Residue Changes in a Minibinder against Holo-[Acyl-Carrier-Protein] Synthase

The target was bacterial holo-[acyl-carrier-protein] synthase, the enzyme that attaches the phosphopantetheine arm to acyl carrier proteins. All structures and binding effects described here were computed, not measured at the bench.

Target sequence: MIVGIGIDIVEISRIEETIARFGDRFLRRVFTPAEIAYCQRAAHPAERFAARFAAKEAALKALGTGKRGGIRWHDVEIVPSPSGQPRIELHARAHERLRALGGRRAHVSLSHGRDLAVAQVVLEG
Starting binder, 92 residues: SEELEEEIQKKQDQFLKEALRQIREILSRNDGKKKIEHASLQVENGKIVKVNMNVKSLKPEYEEELKEVLKKLSKKTFKSIRERYEEELKKQ

Predicted complex (target, then binder):
Amino acid sequence: MIVGIGIDIVEISRIEETIARFGDRFLRRVFTPAEIAYCQRAAHPAERFAARFAAKEAALKALGTGKRGGIRWHDVEIVPSPSGQPRIELHARAHERLRALGGRRAHVSLSHGRDLAVAQVVLEG
Amino acid sequence: SEELEEEIQKKQDQFLKEALRQIREILSRNDGKKKIEHASLQVENGKIVKVNMNVKSLKPEYEEELKEVLKKLSKKTFKSIRERYEEELKKQ
Repeated sequence: MIVGIGIDIVEISRIEETIARFGDRFLRRVFTPAEIAYCQRAAHPAERFAARFAAKEAALKALGTGKRGGIRWHDVEIVPSPSGQPRIELHARAHERLRALGGRRAHVSLSHGRDLAVAQVVLEG
Repeated sequence: SEELEEEIQKKQDQFLKEALRQIREILSRNDGKKKIEHASLQVENGKIVKVNMNVKSLKPEYEEELKEVLKKLSKKTFKSIRERYEEELKKQ
């Protein structure tokens, strides 16, 4: 059963500008160390960062928390899998919120071009 | 089951790639400038409960097309996953 869906679009240039302006402070506030390492290995790191940012936003919308409900950025983590397919992990208050909705699993899909990143998160119960 | 989860993921990826293509096409028809301040959608219990669209310098007709792309993406995703669950229940 689907208990929630969230979708978010992010301009990649917005992420590039934020990184240029705030640097590591922005990166560490939003992304986990593992996410930073993964994104920085890409030829175009901003594309990976933007996709993960959109995924985190989409997750928050799927969870239905208007002001994030005490959920930290690191409570939503996008993890590469051996198959190459990204997976989403919900920790701490994000996990608690998933369970409160009657959810058991979260799925993430990411796509981007050179200018936009789009993510969709589906919560299953 | 892992097979059900894998099929759900493949459909999600397919729908999202198609949606991105449509979004880019809509934006390319605008006067070359695009600024997406907010473009997001929230679904709760199979119903769209919130759509946020704030795209600077986008003509109103293109903004509505973009909104419809996001709505269609969520509906296709919901329908596809529900149909797969129903098929899986028949196998039990």

The starting binder was modelled against two neighboring surfaces of the target. Its strand 1 (Ala39 to Val43) paired backbone to backbone with the target strand containing Ile5, Ile7 and Ile9. Its helix 1 lay along target residues Arg105 to Gln120, with Leu16 and Leu20 packed around Ser111 and Val118, and Glu5 and Arg24 in salt bridges with target Arg105 and Asp115. Helix 2 covered target Ile2, Gln120 and Val122. Each mutant below is compared with the baseline, meaning the best design so far, and took its place only if it was predicted to bind better.

1. The first mutant carried L20F/K35R. Its grip on the target was predicted to loosen greatly, and the starting design stayed the baseline. Leu20, on helix 1, had packed on target Ser111, His112 and Val118; Phe20 reached His112, Gly113, Leu116 and Val118 instead. In the loop, Arg35 formed salt bridges with target Glu11 and Glu17. Nearby, however, binder Ile36 lost its backbone hydrogen bond to Glu11 and its packing on Glu11 and Leu116. Possibly the bulkier Phe did not fit where Leu had, though the pair cannot be separated.

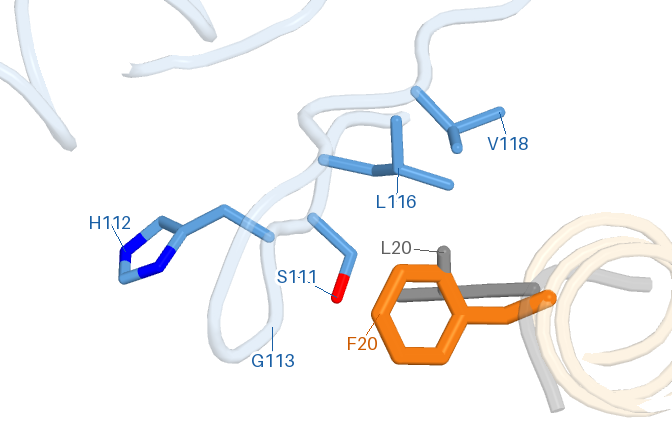
L20F on helix 1, with the old side chain gray, the new one orange, and target residues Ser111, His112, Gly113, Leu116 and Val118 blue. Dashes in these pictures mark polar contacts in a single prediction; the text goes by what most predictions agree on, which may be fewer bonds.

2. The next mutant carried S40I/Q42K, both on strand 1. Introducing the pair was predicted to decrease affinity for the target severely, so the baseline stood. Ser40 and Gln42 had both packed on target Lys61. The model gave no trustworthy bound arrangement for the mutant, so its new contacts cannot be read. One plausible factor is that Lys42 brought a positive charge toward the like charge of Lys61.

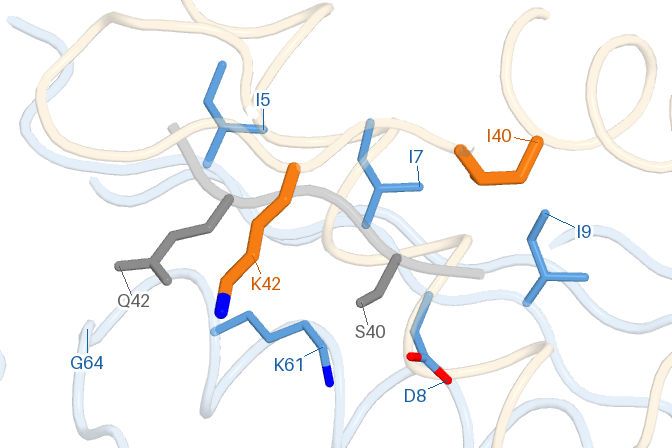
S40I and Q42K laid onto the earlier design's pose, near target residues Ile7, Asp8, Ile9 and Lys61.

3. R24M/I36V came next. It was expected to weaken binding by a wide margin, and the baseline was kept. Arg24, on helix 1, had held a salt bridge with target Asp115, while Ile36, in the loop, had packed on Glu11 and Leu116 and hydrogen-bonded to Glu11 through its backbone. No reliable bound pose emerged for the mutant. Uncharged Met cannot form a salt bridge with Asp115, which probably contributed; the share owed to I36V is unknown.

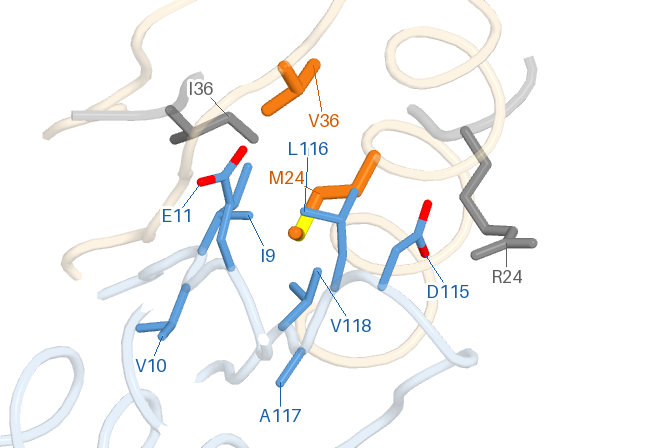
R24M and I36V laid onto the earlier design's pose, near target residues Glu11, Asp115 and Leu116.

4. This mutant carried E5Q/L16M on helix 1. What the pair did to binding, by prediction, was weaken it, and the baseline did not change. Glu5 had made a salt bridge with target Arg105 and packed on it and His107; Gln5 kept only His107. Met16 still packed on Ser109, Val118 and Ala119 and added Gln120, but gave up Leu110 and Ser111. Binder Gln9 also lost its packing on Gln85. The likeliest cost was the missing negative charge opposite Arg105.

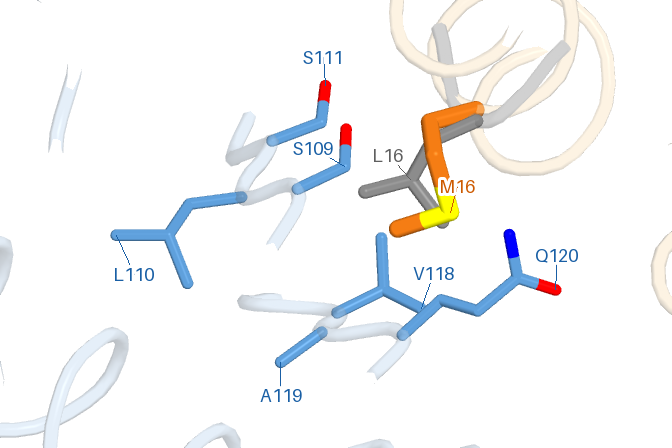
L16M on helix 1, with target residues Ser109, Leu110, Ser111, Val118, Ala119 and Gln120.

5. A39K/I81L was the next mutant. Its predicted grip on the target loosened drastically, leaving the baseline as it was. Ala39, on strand 1, had paired through its backbone with target Ile9 and packed on it; Ile81, on helix 2, had packed on Ile2 and Val122. The mutant's bound pose was too uncertain to interpret. A long, charged Lys in place of small Ala beside Ile9 may have been the larger problem, but this mutant could not show it.

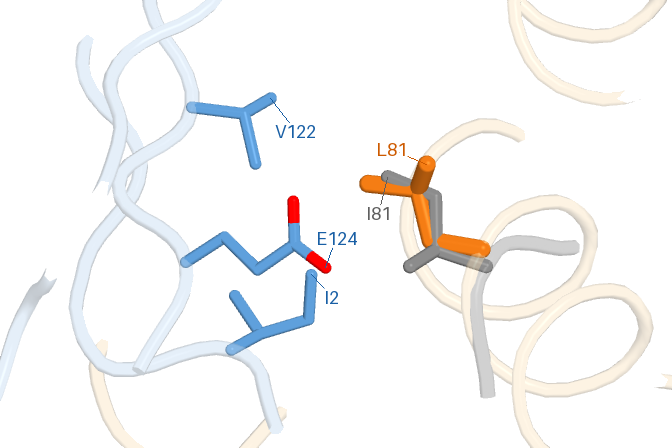
I81L on helix 2, with target residues Ile2, Val122 and Glu124.

6. Position 39 was changed again in K34R/A39N. Introducing these replacements was predicted to decrease affinity greatly, and the baseline held. Arg34, in the loop, gained a salt bridge with target Glu11, which Lys34 had only approached. Asn39 lost both the backbone pairing with Ile9 and the packing on it, and the whole binder settled in a different pose. Polar Asn is presumably a poor neighbor for Ile9, as Lys may have been.

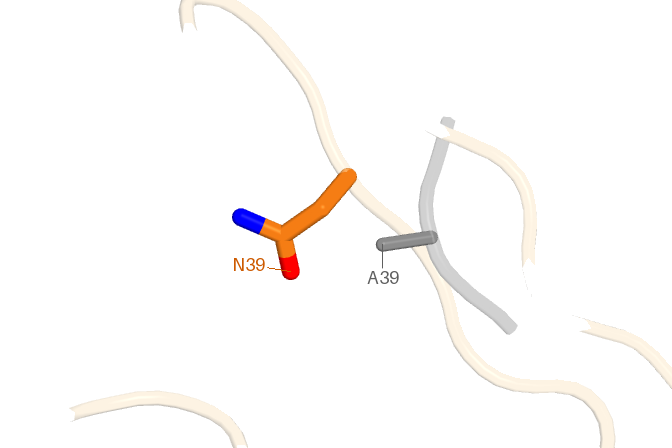
A39N with the old binder laid onto the new pose, where no target residue is close enough to be drawn.

7. The next mutant carried I36L/L73E. It was expected to weaken binding severely, and the baseline was retained. Ile36 had held target Glu11 and Leu116 from the loop, and Leu73, on helix 2, had packed on Ile7 and Gln120. Again the model settled on no dependable pose. Placing a charged Glu against greasy Ile7 probably hurt, while the effect of I36L alone stayed hidden.

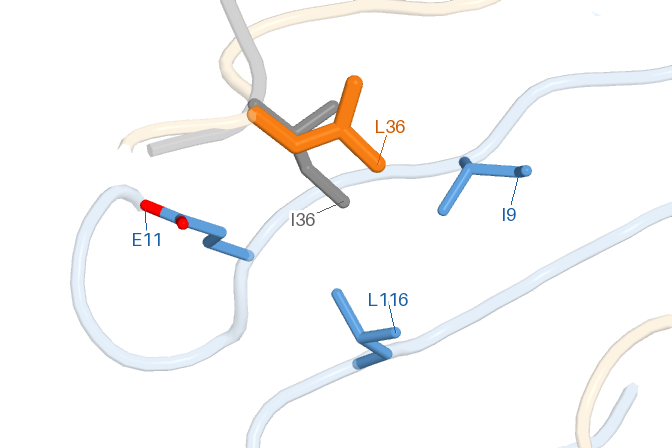
I36L in the loop, with target residues Ile9, Glu11 and Leu116.

8. L16N/R24N altered two helix 1 positions. What it did to binding was, in the prediction, to weaken it greatly; the baseline remained. Leu16 had packed on Ser109, Leu110, Ser111, Val118 and Ala119. Asn16 hydrogen-bonded to Ser109 and Ser111 but packed only on Ser111 and Val118. Asn24 packed on target Arg114 and lost the salt bridge with Asp115. Binder Ile36 and Leu73 also lost packing. The new hydrogen bonds apparently did not repay the lost hydrophobic and charged contacts.

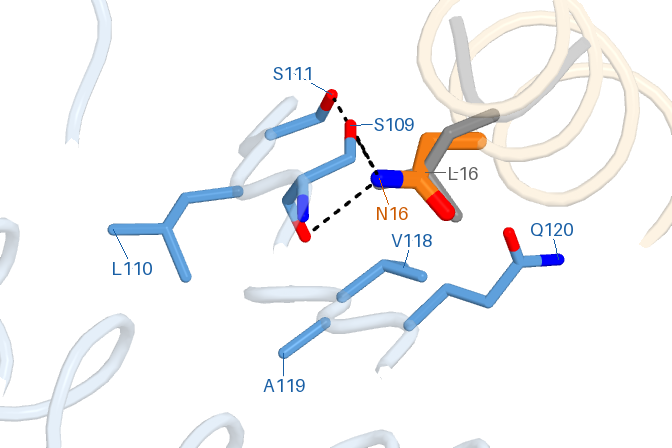
L16N on helix 1, with target residues Ser109, Leu110, Ser111, Val118, Ala119 and Gln120.

9. The next mutant carried L27R/S74A. Its predicted grip on the target tightened clearly, and it became the new baseline. Leu27, on helix 1, had merely skirted target Leu116; Arg27 formed salt bridges with Glu11 and Asp115 and packed on Asp115 and Leu116. Position 74, on helix 2, stayed at the margin of Ile5, Ile7 and Gln120 before and after. Binder Ile36 lost its packing on Glu11. The positive charge between two target acids is the likely source of the gain, though S74A was not tested apart.

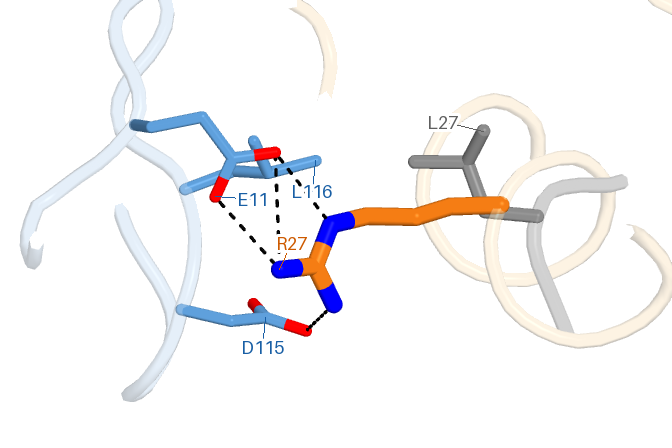
L27R on helix 1, with target residues Glu11, Asp115 and Leu116.

10. On that baseline, R27E/V43I was built. Introducing it was predicted to decrease affinity for the target, so the baseline stayed. Glu27 lost both salt bridges and only skimmed Leu116, and binder Arg24 also lost its salt bridge with Asp115. Ile43, on strand 1, kept the backbone hydrogen bond with target Ile5 but not the side-chain packing. Glu27 put a negative charge near Glu11 and Asp115, where repulsion would be expected.

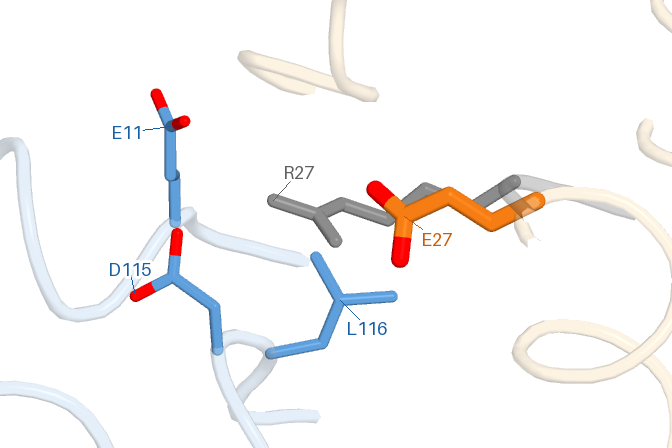
R27E on helix 1, with target residues Glu11, Asp115 and Leu116.

11. K35Q/L41A followed. It was expected to weaken binding, and the baseline was unchanged. Lys35 had packed on target Glu11, hydrogen-bonded to Ser13 and made a salt bridge with Glu17; Gln35 kept only a backbone hydrogen bond to Glu11. Ala41, on strand 1, still paired through its backbone with Ile7 but no longer packed on it. Binder Arg24 lost its salt bridge as well. Losing the positive charge near Glu11 and Glu17 is one likely reason, but L41A was present too.

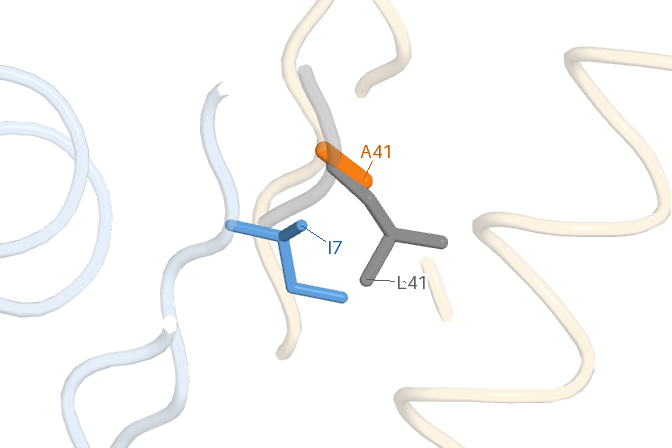
L41A on strand 1, with target residue Ile7.

12. The next mutant carried D13E/K35R. What it did to binding was predicted to be a weakening, and the baseline was kept. Asp13, on helix 1, had hydrogen-bonded to target Gln85 and Ser109; Glu13 made no firm contact with either. Arg35 bridged Glu11 and Glu17 but lost Ser13. Binder Glu37 gained a salt bridge with Arg14, yet Gln12 lost its contacts with Ser109 and Gln120, and Arg24 its salt bridge. The longer Glu may have disturbed this part of helix 1.

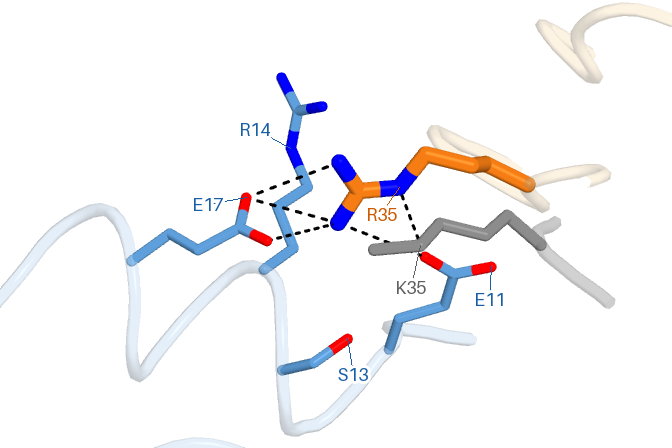
K35R in the loop, with target residues Glu11, Ser13, Arg14 and Glu17.

13. L41A was tried again, this time as L41A/S57G. The mutant's predicted grip on the target tightened clearly, and it became the baseline. Ala41 kept both its backbone pairing with target Ile7 and its packing there. Position 57, in a loop, had no lasting contact with the target in either form. Ile36 regained its packing on Glu11, while Arg27 lost packing on Asp115 and Tyr85 lost Met1. These small shifts do not explain the gain, and the two replacements cannot be told apart.

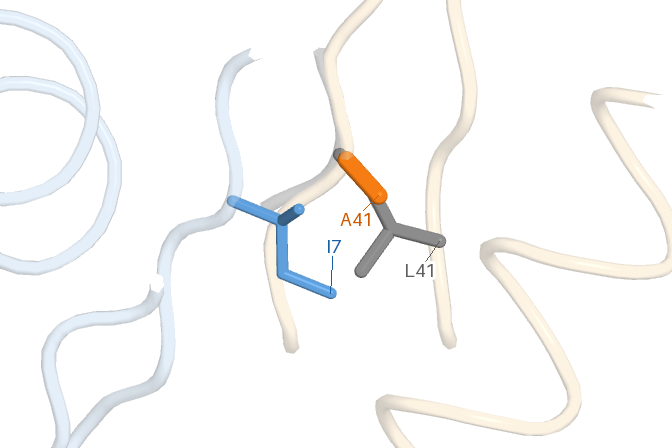
L41A on strand 1, with target residue Ile7.

14. The next mutant carried D13N/H38Y. Introducing it was predicted to decrease affinity, and the baseline stayed. Asn13 hydrogen-bonded to target Gln85 and Ser109, where Asp13 had held only Ser109. His38, on strand 1, had lain close to Asp8 and Lys61 without firm contact; Tyr38 had no lasting one. In the loop, Lys35 lost its hydrogen bond to Ser13, and Ile36 its packing on Glu11 and Leu116. Those losses fit the weaker prediction, but neither replacement accounts for them plainly.

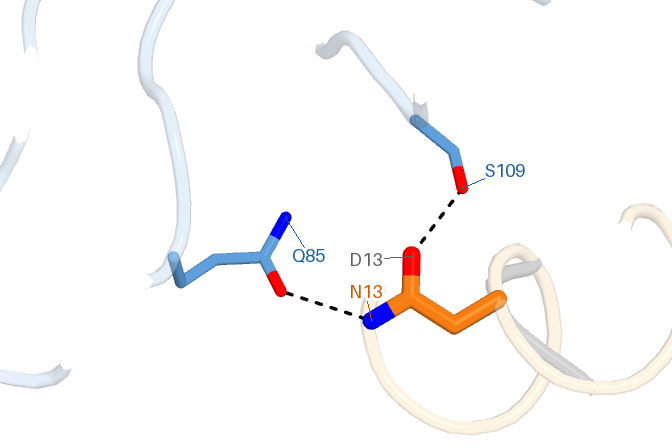
D13N on helix 1, with target residues Gln85 and Ser109.

15. K17R/S40I was next. It was expected to weaken binding severely, so the baseline remained. Position 17, on helix 1, sat at the fringe of target Ser111 in both forms. Ser40 had packed on Asp8 and Lys61; Ile40 kept only Lys61. Ile36 shifted its packing from Glu11 and Leu116 to Ile9, and Phe78 lost Ile5. A greasy Ile is probably poorly suited to the charged pair Asp8 and Lys61.

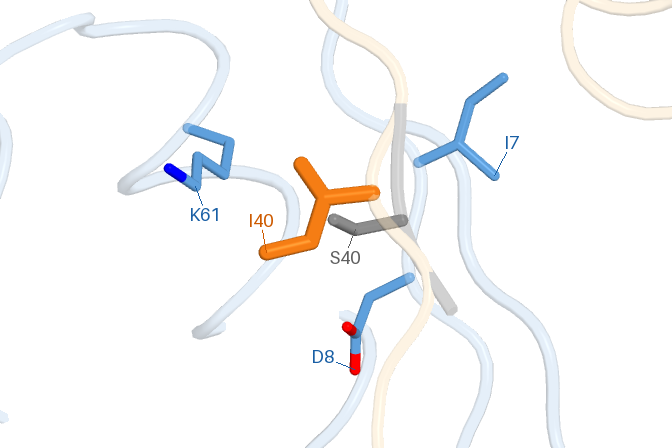
S40I on strand 1, with target residues Ile7, Asp8 and Lys61.

16. S40I appeared again in R24E/S40I. What this mutant did to binding was, by prediction, weaken it, and the baseline was retained. Arg24 had packed on target Asp115 and formed a salt bridge with it; Glu24 instead hydrogen-bonded through its side chain to the backbone of Arg114. Ile40 again lost Asp8. Lys35 lost Ser13, and Ile36 its packing on Glu11 and Leu116. Glu24 set a negative charge near Asp115, a likely penalty.

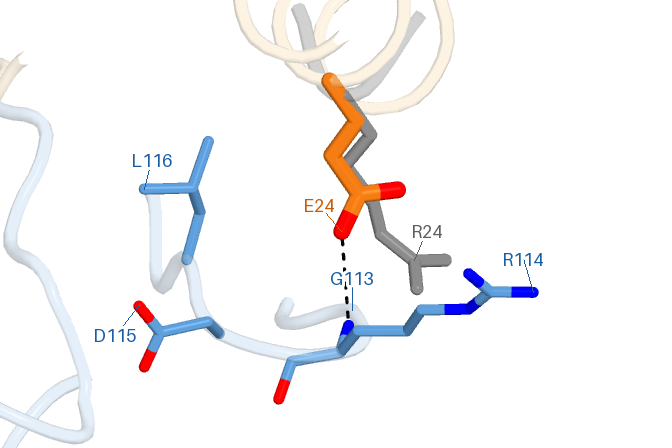
R24E on helix 1, with target residues Gly113, Arg114, Asp115 and Leu116.

17. R24E/I81L kept the Glu and changed helix 2. The mutant's grip on the target was predicted to loosen, and the baseline did not move. Glu24 made the same exchange, giving up Asp115 for the backbone of Arg114. Leu81 packed on target Ile2 and Val122 just as Ile81 had, and binder Gln12 gained packing on Val122. Lys35 lost its hydrogen bond to Ser13. With the contacts at 81 intact, the charge reversal at 24 looks the likelier cause.

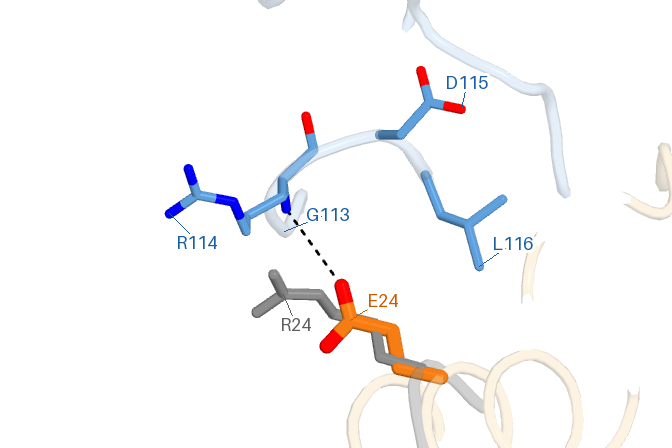
R24E on helix 1 in the mutant that also carries I81L, with target residues Gly113, Arg114, Asp115 and Leu116.

18. The next mutant carried R24E/K34L. Introducing it was predicted to decrease affinity, leaving the baseline in place. Glu24 behaved as before. Leu34, in the loop, came near target Glu11 without a firm contact, and Lys34 had had none in the baseline. Tyr85 regained Met1, but Lys35 lost Ser13 and Ala41 its packing on Ile7. Repulsion between Glu24 and Asp115 again offers a reasonable explanation.

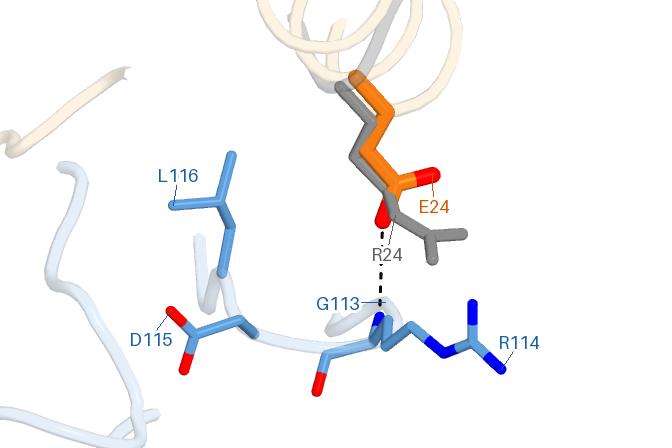
R24E on helix 1 in the mutant that also carries K34L, with target residues Gly113, Arg114, Asp115 and Leu116.

19. Q12L/R24E changed two helix 1 positions. It was expected to weaken binding, and the baseline stood. Gln12 had packed on target Ser109; Leu12 had only loose contact with His107, Ser109, Gln120 and Val122. Glu24 once more traded Asp115 for the backbone of Arg114. Gln9 gained a hydrogen bond to Ser109, but Lys35 lost Ser13, and Ile36 exchanged Glu11 and Leu116 for Ile9. The lost salt bridge at 24 probably mattered, with any part played by Leu12 unresolved.

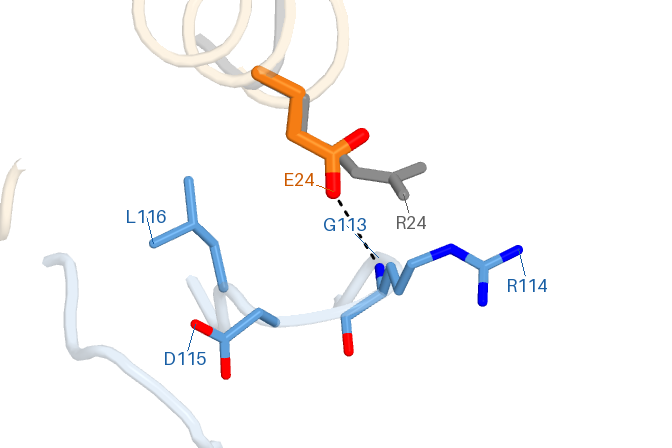
R24E on helix 1 in the mutant that also carries Q12L, with target residues Gly113, Arg114, Asp115 and Leu116.

The best design overall was therefore the mutant from paragraph 13, which carried L27R, S74A, L41A and S57G relative to the start. It was predicted to bind far better than the starting binder.

Final binder: SEELEEEIQKKQDQFLKEALRQIREIRSRNDGKKKIEHASAQVENGKIVKVNMNVKGLKPEYEEELKEVLKKLAKKTFKSIRERYEEELKKQ

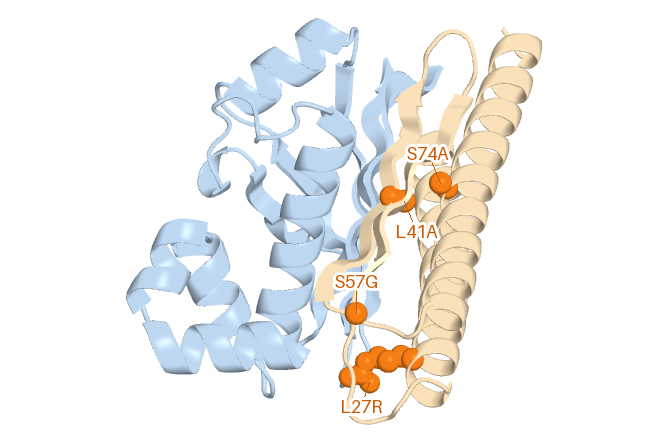
The whole final complex, with the target pale blue, the binder pale orange, and the side chains that differ from the start shown as orange spheres.

What this target wants from a binder

The predictions favor positive charge facing target Glu11 and Asp115. Arg at 24 suits Asp115: Met, Asn and Glu there all came with weaker predicted binding, always beside a second replacement. Arg at 27 can reach both acids, and Glu there should be avoided. Lys at 35 is favored over Gln or Arg, with less certainty, and Glu at 5 is the matching choice opposite Arg105.

Along helix 1, a hydrophobic residue at 16 is favored, with Leu the safest choice and polar Asn a poor one. Leu at 20 and Asp at 13 are also best kept, although their alternatives were never tested alone.

On strand 1, the backbone pairing with Ile5, Ile7 and Ile9 should be preserved. Small Ala suits position 39, where Lys and Asn both went with large predicted losses. Ala is acceptable at 41, to judge from the final design, though it also appeared in a weaker mutant. Ser at 40 is preferred to Ile beside Asp8 and Lys61.

On helix 2, hydrophobic residues at 73 and 81 fit the surface formed by Ile2, Ile7 and Val122. A charge at 73 is best avoided, whereas Leu at 81 kept the contacts of Ile without showing any benefit. Because every mutant carried two replacements, each of these preferences would be firmer if tested singly.